Client: The target is a bacterial serine/threonine protein kinase.

Target sequence: MAATPDIQVCPGCGSRLQAVDGPTHAYMTSSPACWAAFNVVIAREFGDPGLMDIHGLTVDAWAVQHPGDGSRRAIQSVGLHLARLWVQLDQGSSGRAANRAMLGFAERKADLPEMPPRQVYAVTVADVVDASDPEAHRTAVMIWARAVWADWADQHEFIQRWAMAGSK

Starting binder sequence: METKEEFVDKAKKYGKDHPEIIFYLALDFFGDHQSEEQLKVLIEAVDEALVAFPNNWSLLILRKAAIKALKIAQQ

Computed backbone of the complex, before any changes:
Amino acid sequence: MAATPDIQVCPGCGSRLQAVDGPTHAYMTSSPACWAAFNVVIAREFGDPGLMDIHGLTVDAWAVQHPGDGSRRAIQSVGLHLARLWVQLDQGSSGRAANRAMLGFAERKADLPEMPPRQVYAVTVADVVDASDPEAHRTAVMIWARAVWADWADQHEFIQRWAMAGSK
Amino acid sequence: METKEEFVDKAKKYGKDHPEIIFYLALDFFGDHQSEEQLKVLIEAVDEALVAFPNNWSLLILRKAAIKALKIAQQ
Repeated sequence: MAATPDIQVCPGCGSRLQAVDGPTHAYMTSSPACWAAFNVVIAREFGDPGLMDIHGLTVDAWAVQHPGDGSRRAIQSVGLHLARLWVQLDQGSSGRAANRAMLGFAERKADLPEMPPRQVYAVTVADVVDASDPEAHRTAVMIWARAVWADWADQHEFIQRWAMAGSK
Repeated sequence: METKEEFVDKAKKYGKDHPEIIFYLALDFFGDHQSEEQLKVLIEAVDEALVAFPNNWSLLILRKAAIKALKIAQQ
């Protein structure tokens, strides 16, 4: 009797993907299918220099949507990635400039407060994984990252203020 | 532009607490080019960092991606 494929719903982001057996991230809570989809997306991007400028956005979007186990470290990760999204999406900086800003943010992460999790996400990695054409992939990632940034609109002023305080 | 040593040092610094940051590091090291020589050096650097963090998911994904890119570059 052949098994019928089931849909896995990701406990972190709510993505709906065909179930797979496999590993998950050690502390960022996800379904195995969501983790596998993220790995597919990341591998595609790293293998294509034309997608280099959006690699950071993919990581930011996924990390924000999978805050993990509620520990202080996991909470600070959400804030760090939101700050990077602010740099690249709101301030219009290049991906390289946002990467360098992110490393500086990581040095100051000790003073980031708890960021409340979101429970419902309209756009997830599930909306990207099948967009294998490079231009379709880029478009899907941009939509995903902007949707994630928008989901946190009530924190935008705080993130901007926090990010700017370290640059003095 | 990062050297292999700089990549390994930063991967060790961030790899335990912020493994996702390793992809940002790869952008700095790998740059806009995926030459066969750069890919081989990247794989060596990742393997060196994996000695310290053998189950680091970012390093494992990066290694798989770099090997795939190297195979393409050798055609």

Consultant: Every structure and binding outcome discussed here is a computational prediction, not a measurement.

Client: In the first trial, is the binder predicted to bind better with its aspartate 17 changed to tryptophan?

Consultant: No, about the same. Asp17, in a binder loop, forms a salt bridge with the target's Arg73 and a backbone hydrogen bond to its Tyr27. Tryptophan gives up both and rests against Arg73, apparently an even trade. The starting design remains the template, the best version so far and the one we compare against.

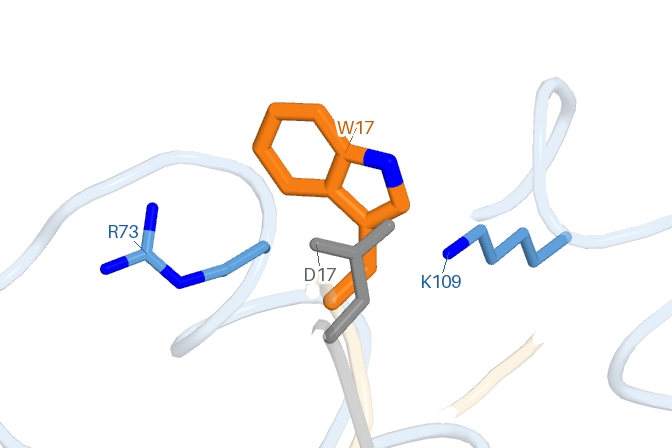
Aspartate 17 to tryptophan, with the old side chain gray, the new one orange and target Arg73 and Lys109 blue. Dashes in these pictures mark polar contacts in a single prediction; the text goes by what most predictions agree on, which may be fewer bonds.

Client: Could you say whether the modelled binder attaches better after aspartate 32 to phenylalanine?

Consultant: No, it is predicted to attach far less well. Asp32, on the binder's second helix, pairs with the target's positively charged Arg96. Phenylalanine cannot make that salt bridge, which may explain the drop, but the variant cannot be placed reliably on the target, so its contacts are unknown. Asp32 stays.

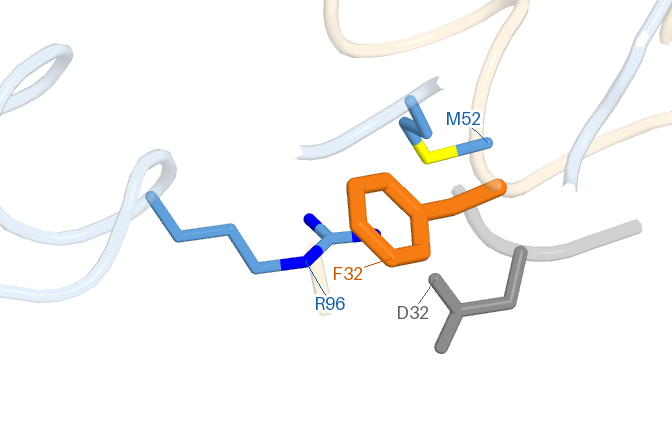
Aspartate 32 to phenylalanine, overlaid on the template's pose, with target Met52 and Arg96.

Client: Assess whether leucine 27 to alanine damages binding.

Consultant: It doesn't; predicted binding improves greatly, and this becomes the template. Leu27, on the binder's second helix, lies against target Met52 and His55, whereas alanine only grazes those two and Asn99. Elsewhere, binder Ala65 gains contact with target Ala43, although binder Asp17 loses its salt bridge. The leucine may have been too bulky for the helix to settle comfortably.

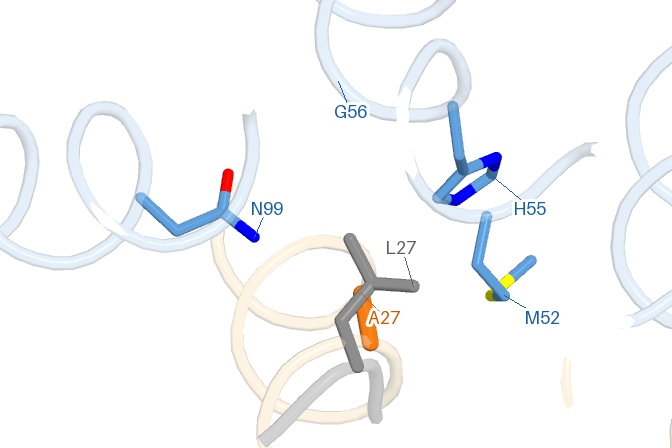
Leucine 27 to alanine, with target Met52, His55, Gly56 and Asn99.

Client: Does the binder bind better with phenylalanine 23 to serine?

Consultant: Yes, far better in the prediction. One helical turn from position 27, binder Phe23 presses against target Ile42, Phe46, His55 and Val59. Serine replaces all that with a hydrogen bond to His55. Binder Ala27 now rests on that histidine too, and the backbone of binder Asp28 bonds to target Arg96. A small polar group probably fits here better than a large ring, despite touching less. Ser23 joins the template.

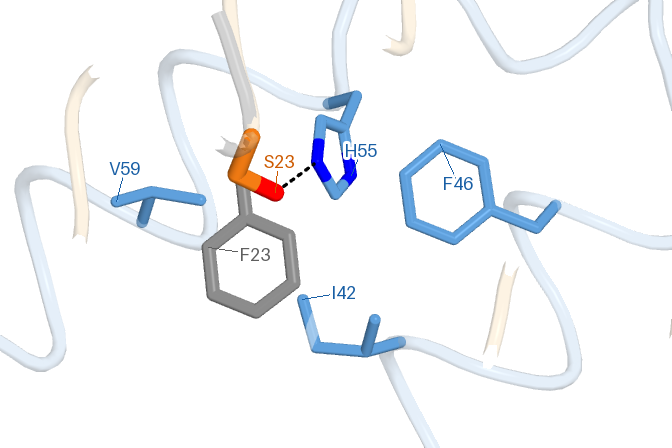
Phenylalanine 23 to serine, with target Ile42, Phe46, His55 and Val59.

Client: Could you say whether it attaches better after aspartate 28 to glutamate?

Consultant: No, it is expected to attach about as before. Asp28, on the binder's second helix, already touches and hydrogen bonds to target Arg96 and Asn99. The longer glutamate keeps the Asn99 bond and forms salt bridges with target Arg96 and Arg100. However, binder Lys10 now sits near Arg100, and their like charges may offset the gain. The template is unchanged.

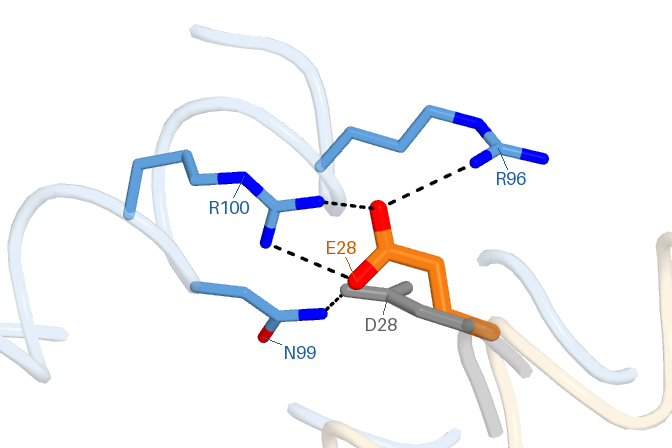
Aspartate 28 to glutamate, with target Arg96, Asn99 and Arg100.

Client: Assess whether glutamine 34 to glycine damages binding.

Consultant: It does; predicted binding suffers badly. Gln34, in a binder loop, leans on target Pro49, which glycine hardly reaches. The hydrogen bond from binder Ser23 to target His55 also disappears. Glycine may both remove a useful contact and loosen the loop, so the template keeps Gln34.

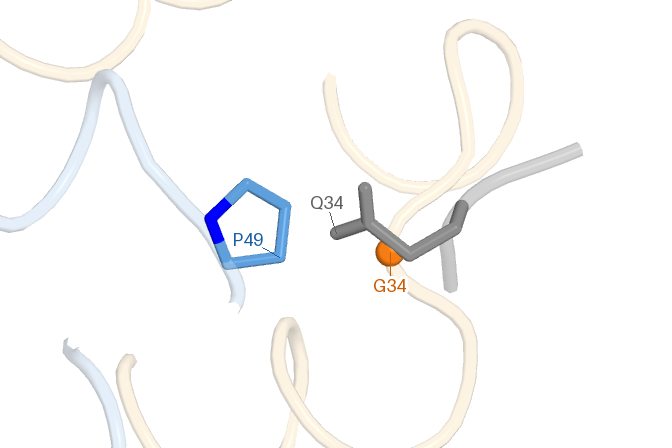
Glutamine 34 to glycine, with target Pro49.

Client: Does the binder bind better with lysine 10 to leucine?

Consultant: No, computed binding is about the same. On the binder's first helix, either side chain only brushes target Leu103. The position seems too peripheral for a hydrophobic residue to bury much surface, and the mutation is not kept.

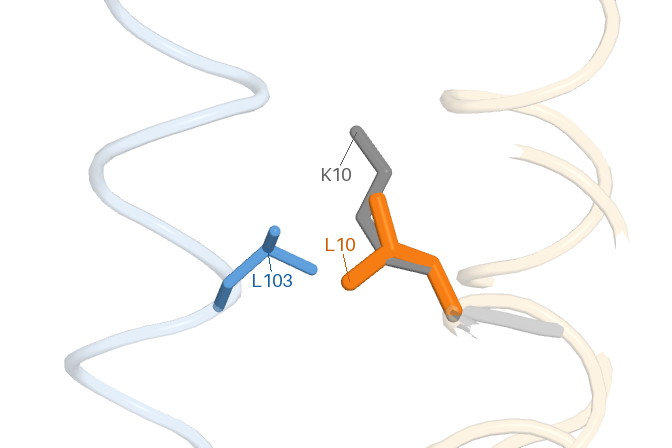
Lysine 10 to leucine, with target Leu103.

Client: Could you say whether it attaches better after glutamate 20 to glutamine?

Consultant: No, about as before, by prediction. Glu20, on the binder's second helix, hydrogen bonds to target Tyr27 and His81. Glutamine loses those bonds but still nestles against target Met28, Val59 and His81, suggesting that neither the charge nor the bonds are essential. Glu20 stays.

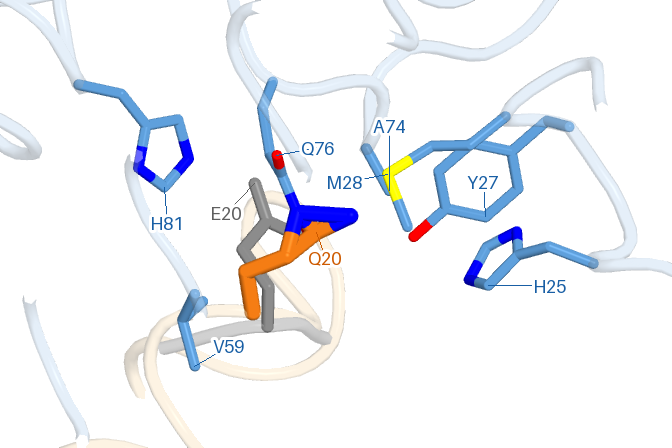
Glutamate 20 to glutamine, with target Tyr27, Met28, Val59 and His81.

Client: Assess whether aspartate 17 to asparagine damages binding.

Consultant: It doesn't; modelled binding is stable. In the current template, binder Asp17 makes a backbone hydrogen bond to target Arg73, while neutral asparagine only skims the target's Tyr27 and Arg73. Together with the tryptophan trial, this suggests a tolerant loop position. The template stays as it is.

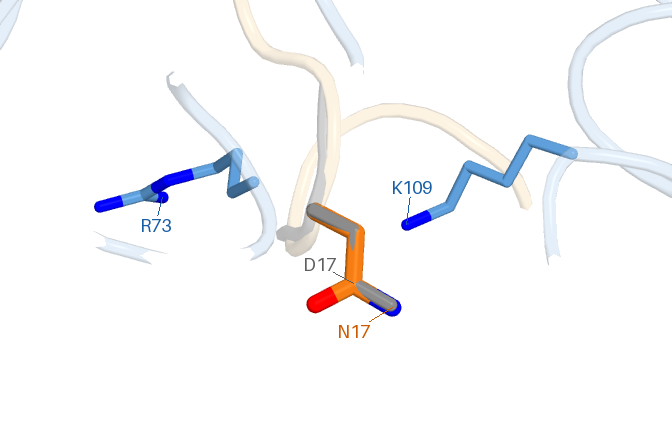
Aspartate 17 to asparagine, with target Arg73 and Lys109.

Client: Does the binder bind better with histidine 18 to tryptophan?

Consultant: No, the prediction is about the same. His18, in the same binder loop, touches target Ala106 and hydrogen bonds to target Lys109. Tryptophan instead spreads across the target's Leu80, His81, Met102 and Ala106, while binder Glu20 loses its hold on His81. The added hydrophobic contact may simply balance the lost polar bonds. His18 is retained.

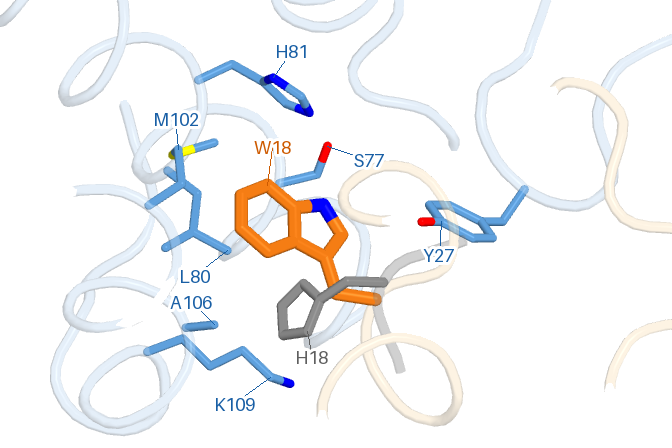
Histidine 18 to tryptophan, with target Leu80, His81, Met102, Ala106 and Lys109.

Client: Could you say whether it attaches better after glutamine 34 to proline?

Consultant: No, it is predicted to attach far less well. Proline loses the glutamine's contact with target Pro49 and finds no lasting replacement. Farther away, binder Pro19 and Glu20 lose contacts with target Tyr27. Proline's rigid backbone may distort the loop. Since flexible glycine also fares poorly, the glutamine's contact, the loop shape it allows, or both probably matter. Gln34 stays.

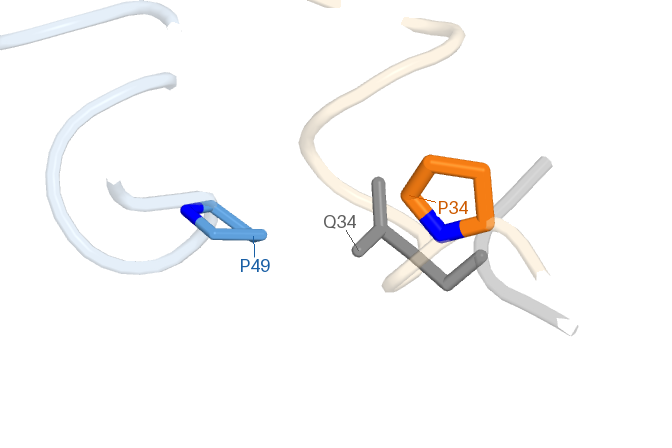
Glutamine 34 to proline, with target Pro49.

Client: Assess whether histidine 18 to phenylalanine damages binding.

Consultant: It doesn't; predicted binding holds steady. Like tryptophan, phenylalanine exchanges the histidine's bond to target Lys109 for contact with the target's Leu80, His81 and Met102, and binder Glu20 again loses its bond to His81. Both rings seem to fit without a net benefit, so the template keeps histidine.

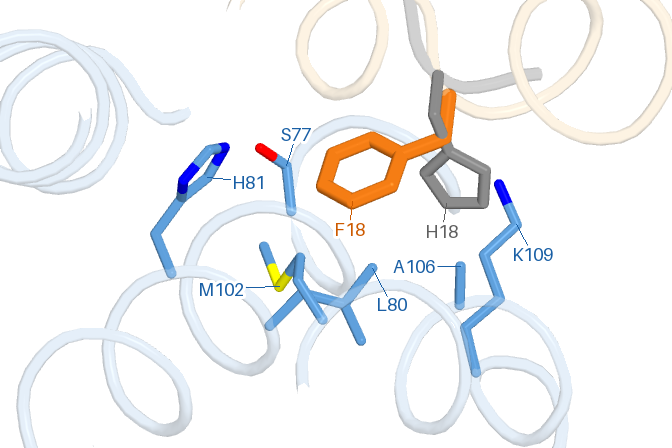
Histidine 18 to phenylalanine, with target Leu80, His81, Met102, Ala106 and Lys109.

Client: Does the binder bind better with phenylalanine 30 to alanine?

Consultant: Yes, it is predicted to bind better. Phe30, on the binder's second helix, lies against target Phe46, whereas alanine meets target Met52. Binder Ser58 now contacts Phe46, although binder Ala26 no longer does, and binder Ser23 settles against target His55. Removing the ring plausibly lets the surfaces mesh more closely. Ala30 enters the template.

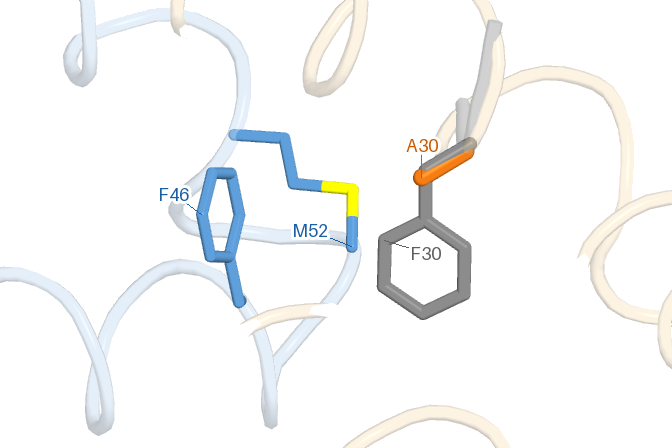
Phenylalanine 30 to alanine, with target Phe46 and Met52.

Client: Could you say whether it attaches better after isoleucine 21 to tyrosine?

Consultant: No, the computed attachment is about as before. Ile21, on the binder's second helix, touches target Met102, and tyrosine extends to the target's Leu80 and Ala106 as well. Nearby, binder Asp17 gains a salt bridge with target Lys109, but binder Leu25 parts from target Leu103. The contacts do not clearly explain why the wider reach brings no gain. Ile21 stays.

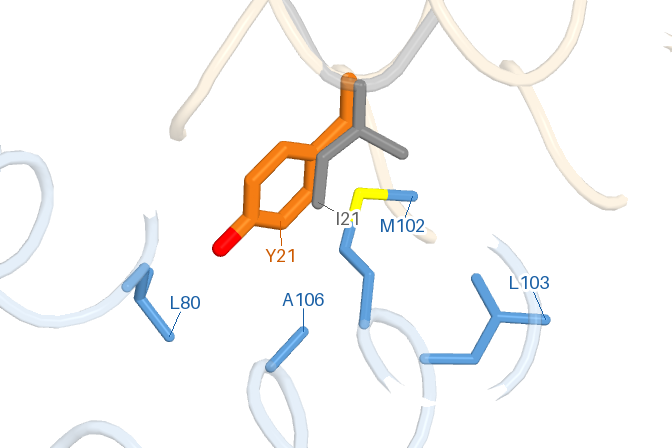
Isoleucine 21 to tyrosine, with target Leu80, Met102, Leu103 and Ala106.

Client: Assess whether tryptophan 57 to serine damages binding.

Consultant: It doesn't; binding is predicted to be stable. Trp57, on the binder's fourth helix, covers target Trp35, Phe38 and Ile42, while serine reaches only Trp35. Either the large ring contributes less than its contacts suggest, or changes elsewhere compensate, such as a new salt bridge from binder Asp17 to target Lys109. The mutation is not carried forward.

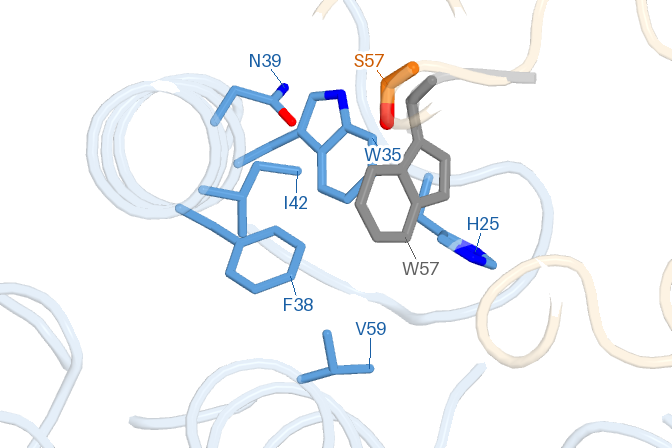
Tryptophan 57 to serine, with target Trp35, Phe38 and Ile42.

Client: Does the binder bind better with tyrosine 14 to histidine?

Consultant: No, about the same in the model. Tyr14, on the binder's first helix, sits against target Leu103 and hydrogen bonds to target Glu107. The shorter histidine keeps only the Leu103 contact, so that bond appears dispensable. The template keeps Tyr14.

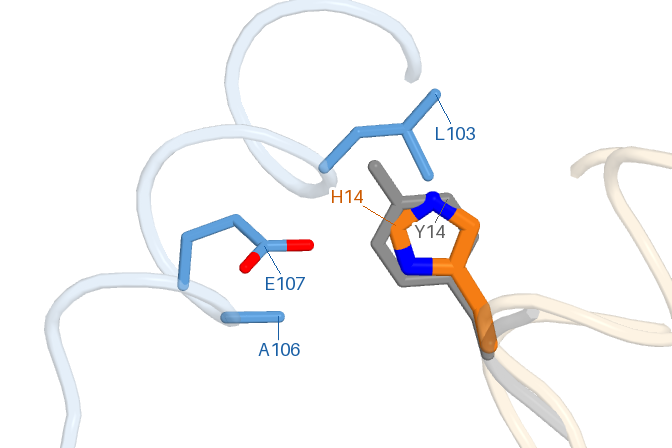
Tyrosine 14 to histidine, with target Leu103, Ala106 and Glu107.

Client: Which design ranks highest overall?

Consultant: The one combining leucine 27 to alanine, phenylalanine 23 to serine and phenylalanine 30 to alanine. It is predicted to bind far better than the start, and its interface is modelled with confidence.

Its sequence is: METKEEFVDKAKKYGKDHPEIISYLAADFAGDHQSEEQLKVLIEAVDEALVAFPNNWSLLILRKAAIKALKIAQQ

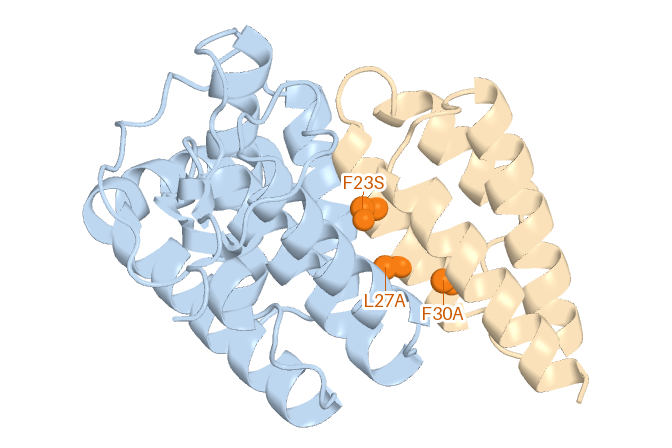
The whole final complex, with the target pale blue, the binder pale orange and the side chains that differ from the start as orange spheres.

Client: What does this target want from a binder?

Consultant: The predictions favor small side chains where the binder's second helix faces the target's Phe46, Met52 and His55: serine at 23, able to hydrogen bond to His55, and alanine at 27 and 30. The large hydrophobic residues at those positions rank lower, probably through crowding.

They also favor keeping the binder's acidic Asp32 opposite target Arg96, and its Gln34 against target Pro49. Avoid phenylalanine at 32, and glycine or proline at 34.

Binder Tyr24 lies among target Val59, Arg84 and Met102 and hydrogen bonds to target Asp60 and His81, a setting suited to a ring with a polar tip. The binder's nonpolar Ile61, Leu62 and Ala65 gather around target Phe46, and its Lys13 pairs with target Glu107. These appear to carry much of the interface, though no trial tests them.

Binder positions 10, 14, 17, 18, 20, 21, 28 and 57 accept the mutations tried with little predicted change, even when contacts are added. Overall, the predictions favor a slim contact face on the second helix, with the polar residues at and just beyond its end preserved.